# Mutating a minibinder against an M10 metallopeptidase C-terminal domain protein

The target, an M10 family metallopeptidase C-terminal domain-containing protein from Roseobacteraceae: MPRGGNGNGGNGGGGSTGGTIRGSNRDDFLFGSSADELIFGRRGDDTIDAGAGSDTVTGGSGADVFVVGPDTDRLVITDFEDGIDQIDVSAFGINPANPFGGQYVGYLADADGDTILQFFDTMSGDMLAEVVLEDFNYTQIDQSDYIF

The starting binder, 94 residues long: DDPRVLRFEAPTGRTVIISRAALREAARGLRSDDPEDRRRARNLLRFRARQLREAGAYESPQYLERYRRYGEASKEEQLNSPSGVLVLAAPEEQ

The predicted pose of the binder on its target:
Amino acid sequence: MPRGGNGNGGNGGGGSTGGTIRGSNRDDFLFGSSADELIFGRRGDDTIDAGAGSDTVTGGSGADVFVVGPDTDRLVITDFEDGIDQIDVSAFGINPANPFGGQYVGYLADADGDTILQFFDTMSGDMLAEVVLEDFNYTQIDQSDYIF
Amino acid sequence: DDPRVLRFEAPTGRTVIISRAALREAARGLRSDDPEDRRRARNLLRFRARQLREAGAYESPQYLERYRRYGEASKEEQLNSPSGVLVLAAPEEQ
């Protein structure tokens, strides 16, 4: 049951829809807002930062980079391509040689044919970002899929 | 043609597409009475300005037109427009 019925007034991000953002067939940089957005990169090597909110992103063809940070909330990537696309997690400042020693920590989980990345604040224990790689086998993930 | 975004065509061949709402959100943060909100907004804008510079947005004709309008505008005028926020956030030339 959706919250907030009419969606008027105090439109603070929760429950608002940002609509659709579309790239071109060139290499694009796409920047979303705090609204829930549907984003299409199309062709080209795209960099996509969907922002806060619950967003769904299709990178399209090419070597795409998806930016994730402490304000991401939820991101669904519908077409992540192993060995081609990357996830930029540099905003978390995680050291891959000591991944549990900092302010933020990331975990990888299998979800019945999807791969889930979850990022937590180590002080509060709160989950700050959840990234779903739809129809992606978690056993294919390695450090080359990330930008630290 | 989407009025919800600003679109820039870099000479590198890249297109940069930025939500106008994201720029208004940044302006609200910069105007906040809470110093923590102001710091977060400044840090986010600095990060985005670096990405925009790497993408070549600041050499685009669409950016240069906005710079002509807002480059000597007051900070208050810059914060009243998504285009002004972009000019305010642009890296300083050294």

The binder's second strand pairs with the target's backbone at D27, F29 and F31. Its second helix covers target F29 and F31, and its first helix meets the target loop at S33 and S34. Target residues are always labelled as such; all others are the binder's.

All structures and outcomes here come from computation, not experiment. Each mutant is built on, and compared with, the best design so far, called the current lead.

## G13D/R48L

The G13D/R48L variant shows reduced predicted binding. In the starting design, G13 makes a backbone hydrogen bond to target R26, while R48, in helix 2, lies against target F31 and forms a salt bridge with target D49. Leucine cannot make that bridge, but the mutant has no reliable modelled pose, and either mutation could be responsible.

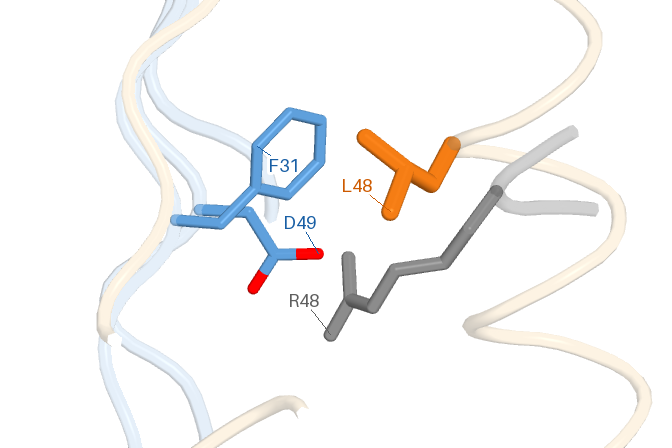
R48L near target F31 and D49, with the old side chain gray, the new one orange and target residues blue. In every panel, a dashed line is a polar contact in that particular model; the text goes by what most predictions agree on, which may be fewer bonds.

## R48N

The complex bearing R48N is predicted to be looser than the current lead's. Again, no trustworthy pose emerges. Asparagine is short and neutral, so it probably cannot replace arginine's reach across target F31 or its charge pairing with target D49.

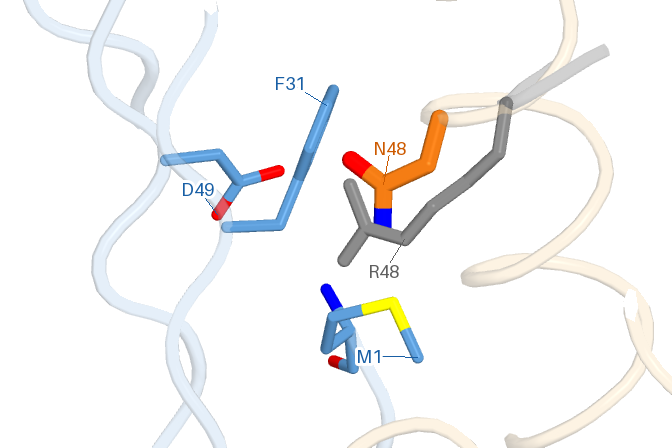
R48N with target M1, F31 and D49.

## G13A

The predicted effect of G13A on binding is a reduction. The model cannot place this mutant with confidence, so the fate of the hydrogen bond to target R26 is unknown. Glycine allows backbone angles that other residues resist, and this spot in strand 2 may need that freedom.

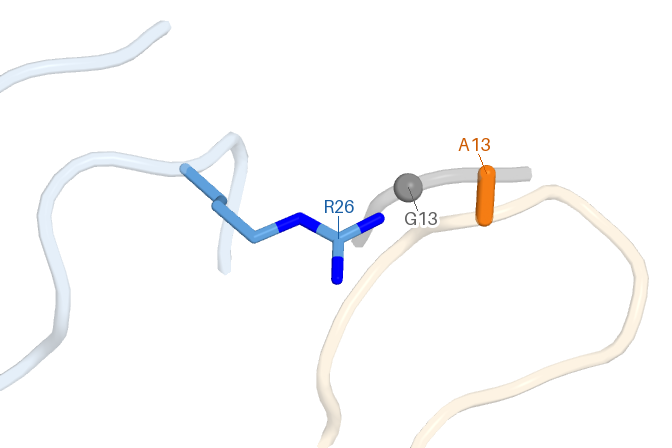
G13A beside target R26.

## E9R/A21D

The E9R/A21D variant shows improved predicted binding and becomes the current lead. In strand 1, E9 only grazes target R26, whereas R9 packs against it despite their like charges. Position 21, in helix 1, barely reaches target S33 either way.

Elsewhere, I17 gains contact with target D28, and L44 with target P70 and D71. Arginines can stack, which may offset their repulsion, but neither mutation can be credited alone.

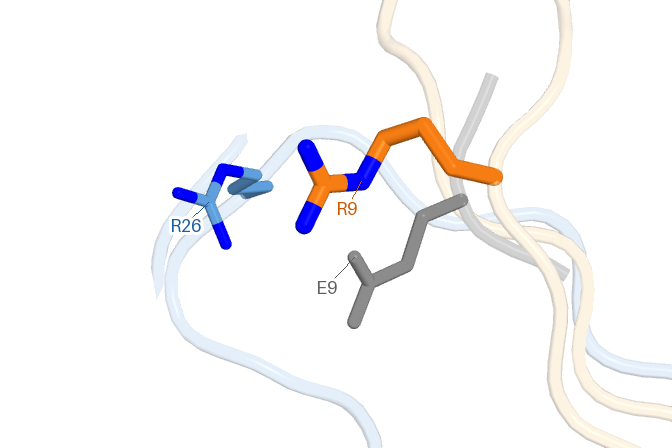
E9R beside target R26.

## S19A

The complex bearing S19A is predicted to be tighter, so this mutation is carried forward. Like serine, alanine pairs its backbone with target F31 and rests on target G32, and it adds contact with target S33. Strand pairing needs no hydroxyl, so either small residue plausibly fits.

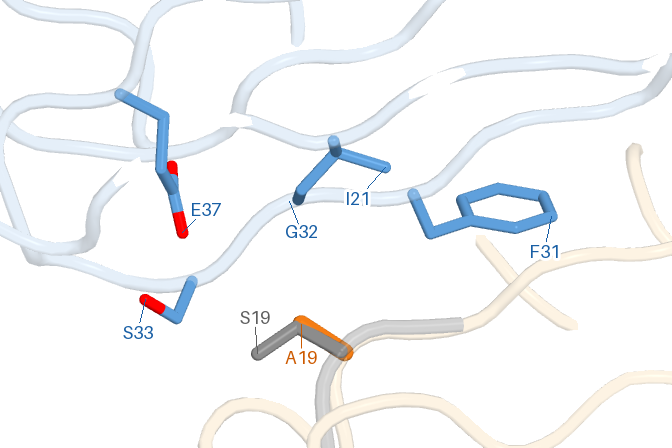
S19A with target I21, F31, G32, S33 and E37.

## G13A/A22L

The predicted effect of G13A/A22L on binding is a large reduction. In the current lead, G13 only brushes target R26 and D27, and A22 in helix 1 sits against target S33. The mutant yields no dependable pose. Leucine may crowd the target loop, but G13A was already unfavorable alone, so the share due to A22L is unknown.

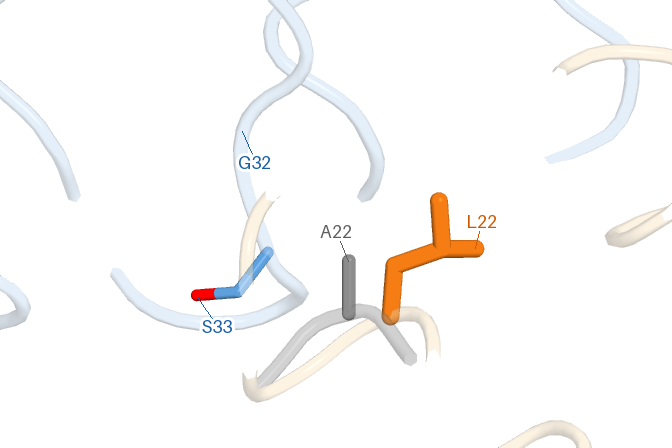
A22L near target G32 and S33, with the mutant laid onto the earlier design's pose.

## A55V

The A55V variant shows reduced predicted binding. A55, in helix 2, packs against target F29; valine hardly touches that ring, and R14 loses its contact with it too. A larger side chain may disturb the close fit here.

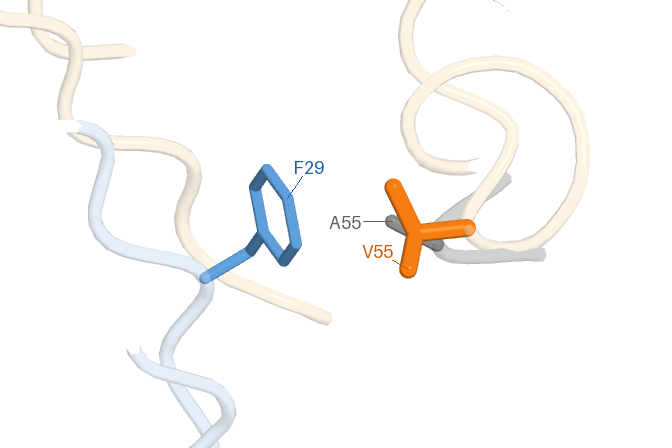
A55V beside target F29.

## Q51F

The complex bearing Q51F is predicted to be tighter, making it the current lead. In helix 2, Q51 contacts target F29 and F31 and hydrogen-bonds to target D49. Phenylalanine gives up that bond, keeps both aromatic neighbors and extends to target T47 and V67. It probably covers this largely nonpolar patch better.

Nearby, R48 trades a salt bridge with target D71 for hydrogen bonds to the backbone of target G32 and D49.

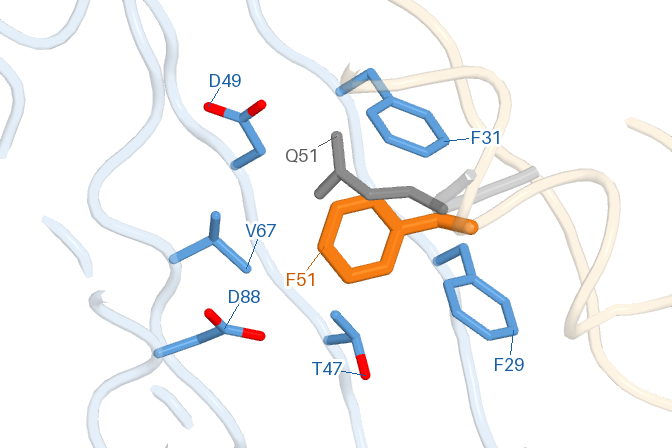
Q51F with target F29, F31, T47, D49, V67 and D88.

## E54Q

The predicted effect of E54Q on binding is about neutral, and the current lead stays. E54, in helix 2, leans on target F29, while glutamine scarcely reaches it. Neither that contact nor the negative charge seems to matter much.

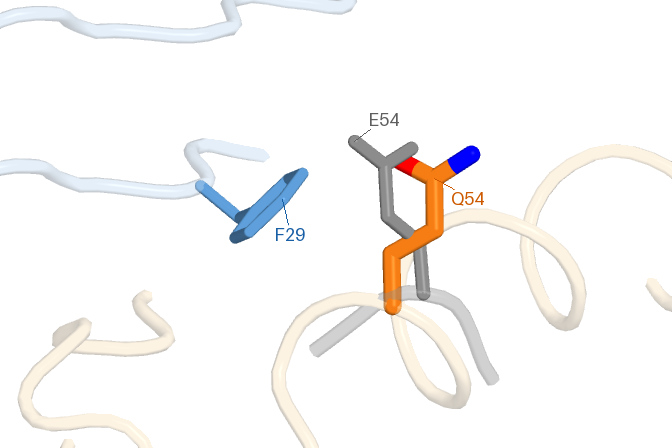
E54Q beside target F29.

## F8L/A19S/S83E/E93D

The F8L/A19S/S83E/E93D variant shows improved predicted binding, and all four mutations are kept. Positions 8 (strand 1), 83 (helix 5) and 93 (a loop) make no lasting target contact before or after. The restored S19 has the same contacts with target F31 and G32 as alanine now does.

The contacts do not explain the gain, and this combined change does not show that serine beats alanine.

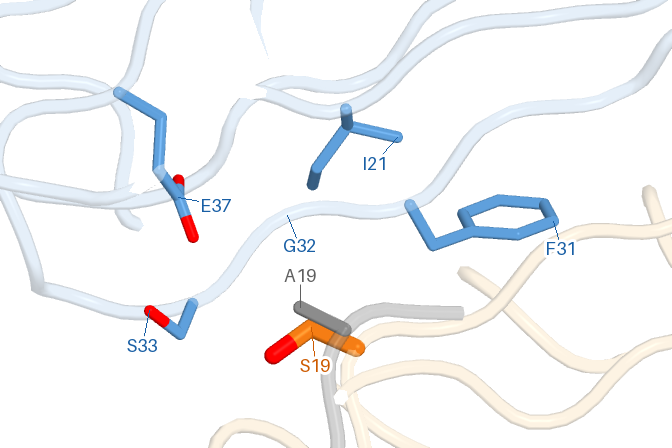
A19S with target I21, F31, G32, S33 and E37.

## I17K/R48K

The complex bearing I17K/R48K is predicted to be looser. K17 preserves the strand pairing and the packing on target L30, but swaps contact with target G23 for a hydrogen bond to the backbone of target R22. K48 forms salt bridges with target D49 and D71, yet loses arginine's packing on target F31 and its hydrogen bonds to the target backbone.

F51 and E54 also slip off target F29, among other shifts. The new polar contacts apparently fail to repay these losses, though the two mutations cannot be separated.

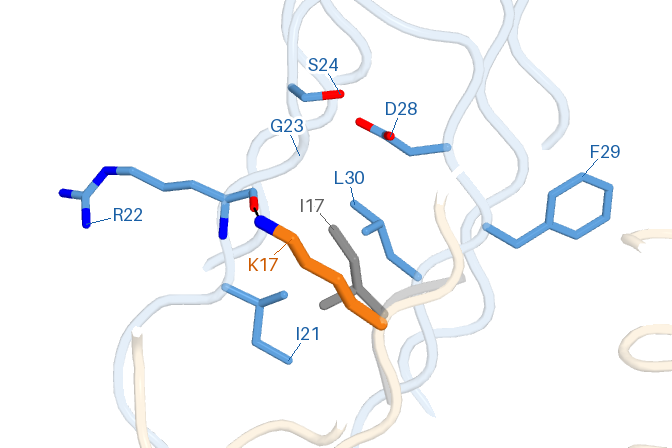
I17K with target I21, R22, G23, S24, D28, F29 and L30.

## R14Y/L44F/F51Y/E54Q

The predicted effect of R14Y/L44F/F51Y/E54Q on binding is a large reduction. In strand 2, Y14 keeps arginine's contact with target F29 and adds target D27. Y51 retains phenylalanine's packing and hydrogen-bonds to target D88, while Q54 stays on target F29.

In helix 2, F44 loses leucine's hold on target P70 and D71, and F47 leaves target G69 and P70. R48 also loses its bond to target G32. Disruption along the target's G69–D71 loop is a plausible cause, but only E54Q has been tested alone.

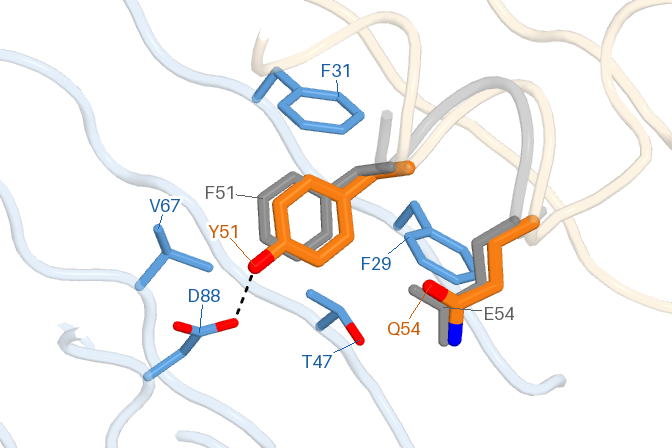
F51Y and E54Q with target F29, F31, T47, V67 and D88.

## F47W

The F47W variant shows reduced predicted binding. F47, in helix 2, nestles against target V67, G69, P70 and A91. Tryptophan loses target V67, and R48 loses its hydrogen bond to the backbone of target D49. The larger ring probably sits less snugly.

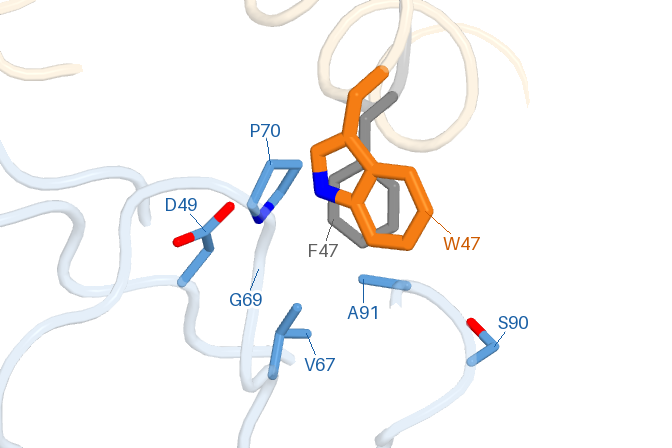
F47W with target D49, V67, G69, P70, S90 and A91.

## R66Y

The complex bearing R66Y is predicted to be tighter, and it becomes the current lead. Neither residue at this helix 3 position makes steady contact with the target. S19 gains contact with target S33, but that does little to explain the result; the effect may be indirect, through the binder's own fold.

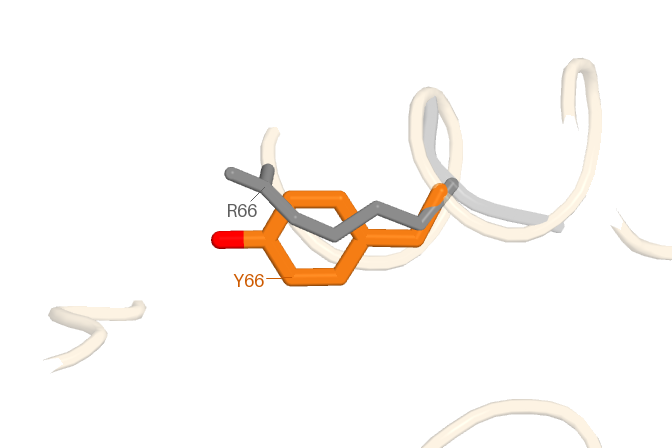
R66Y, with no target residue close enough to be drawn.

## A55R

The predicted effect of A55R on binding is a large reduction. Arginine keeps alanine's contact with target F29 and adds packing and a hydrogen bond to target T47. V16 gains contact with target F29, while E54 loses it. These contacts alone do not explain the drop, but together with A55V the result suggests that position 55 has little room.

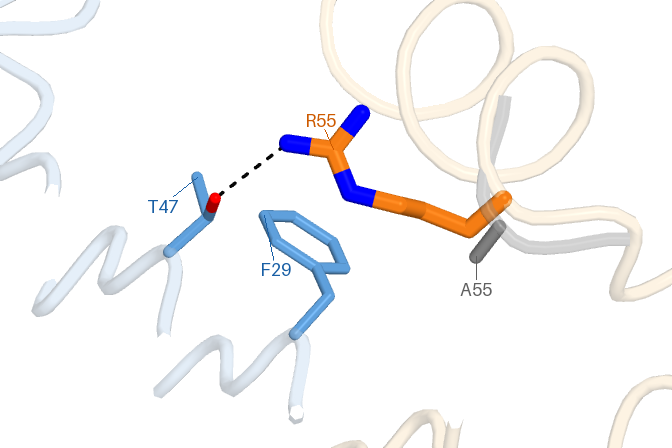
A55R with target F29 and T47.

## The final design

The best design overall is the lead that emerged with R66Y: DDPRVLRLRAPTGRTVIISRDALREAARGLRSDDPEDRRRARNLLRFRARFLREAGAYESPQYLEYYRRYGEASKEEQLNSPEGVLVLAAPEDQ

It carries F8L/E9R/A21D/Q51F/R66Y/S83E/E93D, with position 19 back to serine. Its predicted binding is far better than the starting design's, and its interface is modelled with confidence.

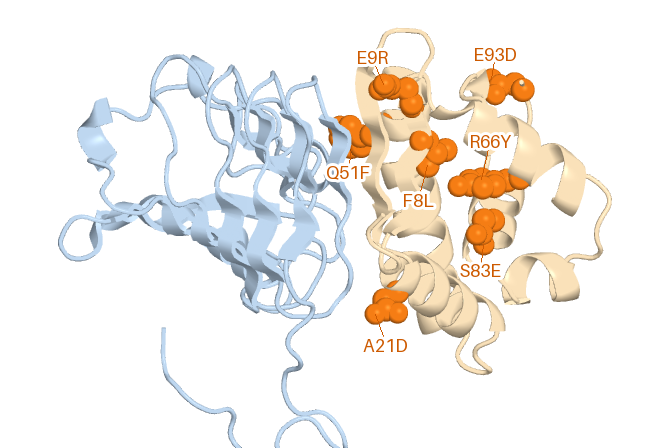
The whole final complex, with the target pale blue, the binder pale orange and side chains that differ from the start as orange spheres.

## What this target wants from a binder

The predictions favor a strand paired with the target's backbone, and a helix covering target F29 and F31. T15, I17 and S19 supply the pairing, with serine or alanine acceptable at 19. V16, I18 and L52 give nonpolar cover to target F31, while A22 and E25 meet the target's S33–S34 loop.

In helix 2, the favored residues are phenylalanine at 51 for the nonpolar patch, phenylalanine at 47 against target V67 and P70, and arginine at 48, which combines packing, hydrogen bonds and a salt bridge to target D49. Position 55 does best as alanine, whereas 54 tolerates glutamate or glutamine. Arginine at 9 and leucine at 44 have weaker support, having been varied only alongside other mutations.

The predictions argue against replacing G13, shortening R48, or enlarging F47 or A55. They also caution against judging a mutant by its new hydrogen bonds and salt bridges, since several mutants gain these and still fare worse.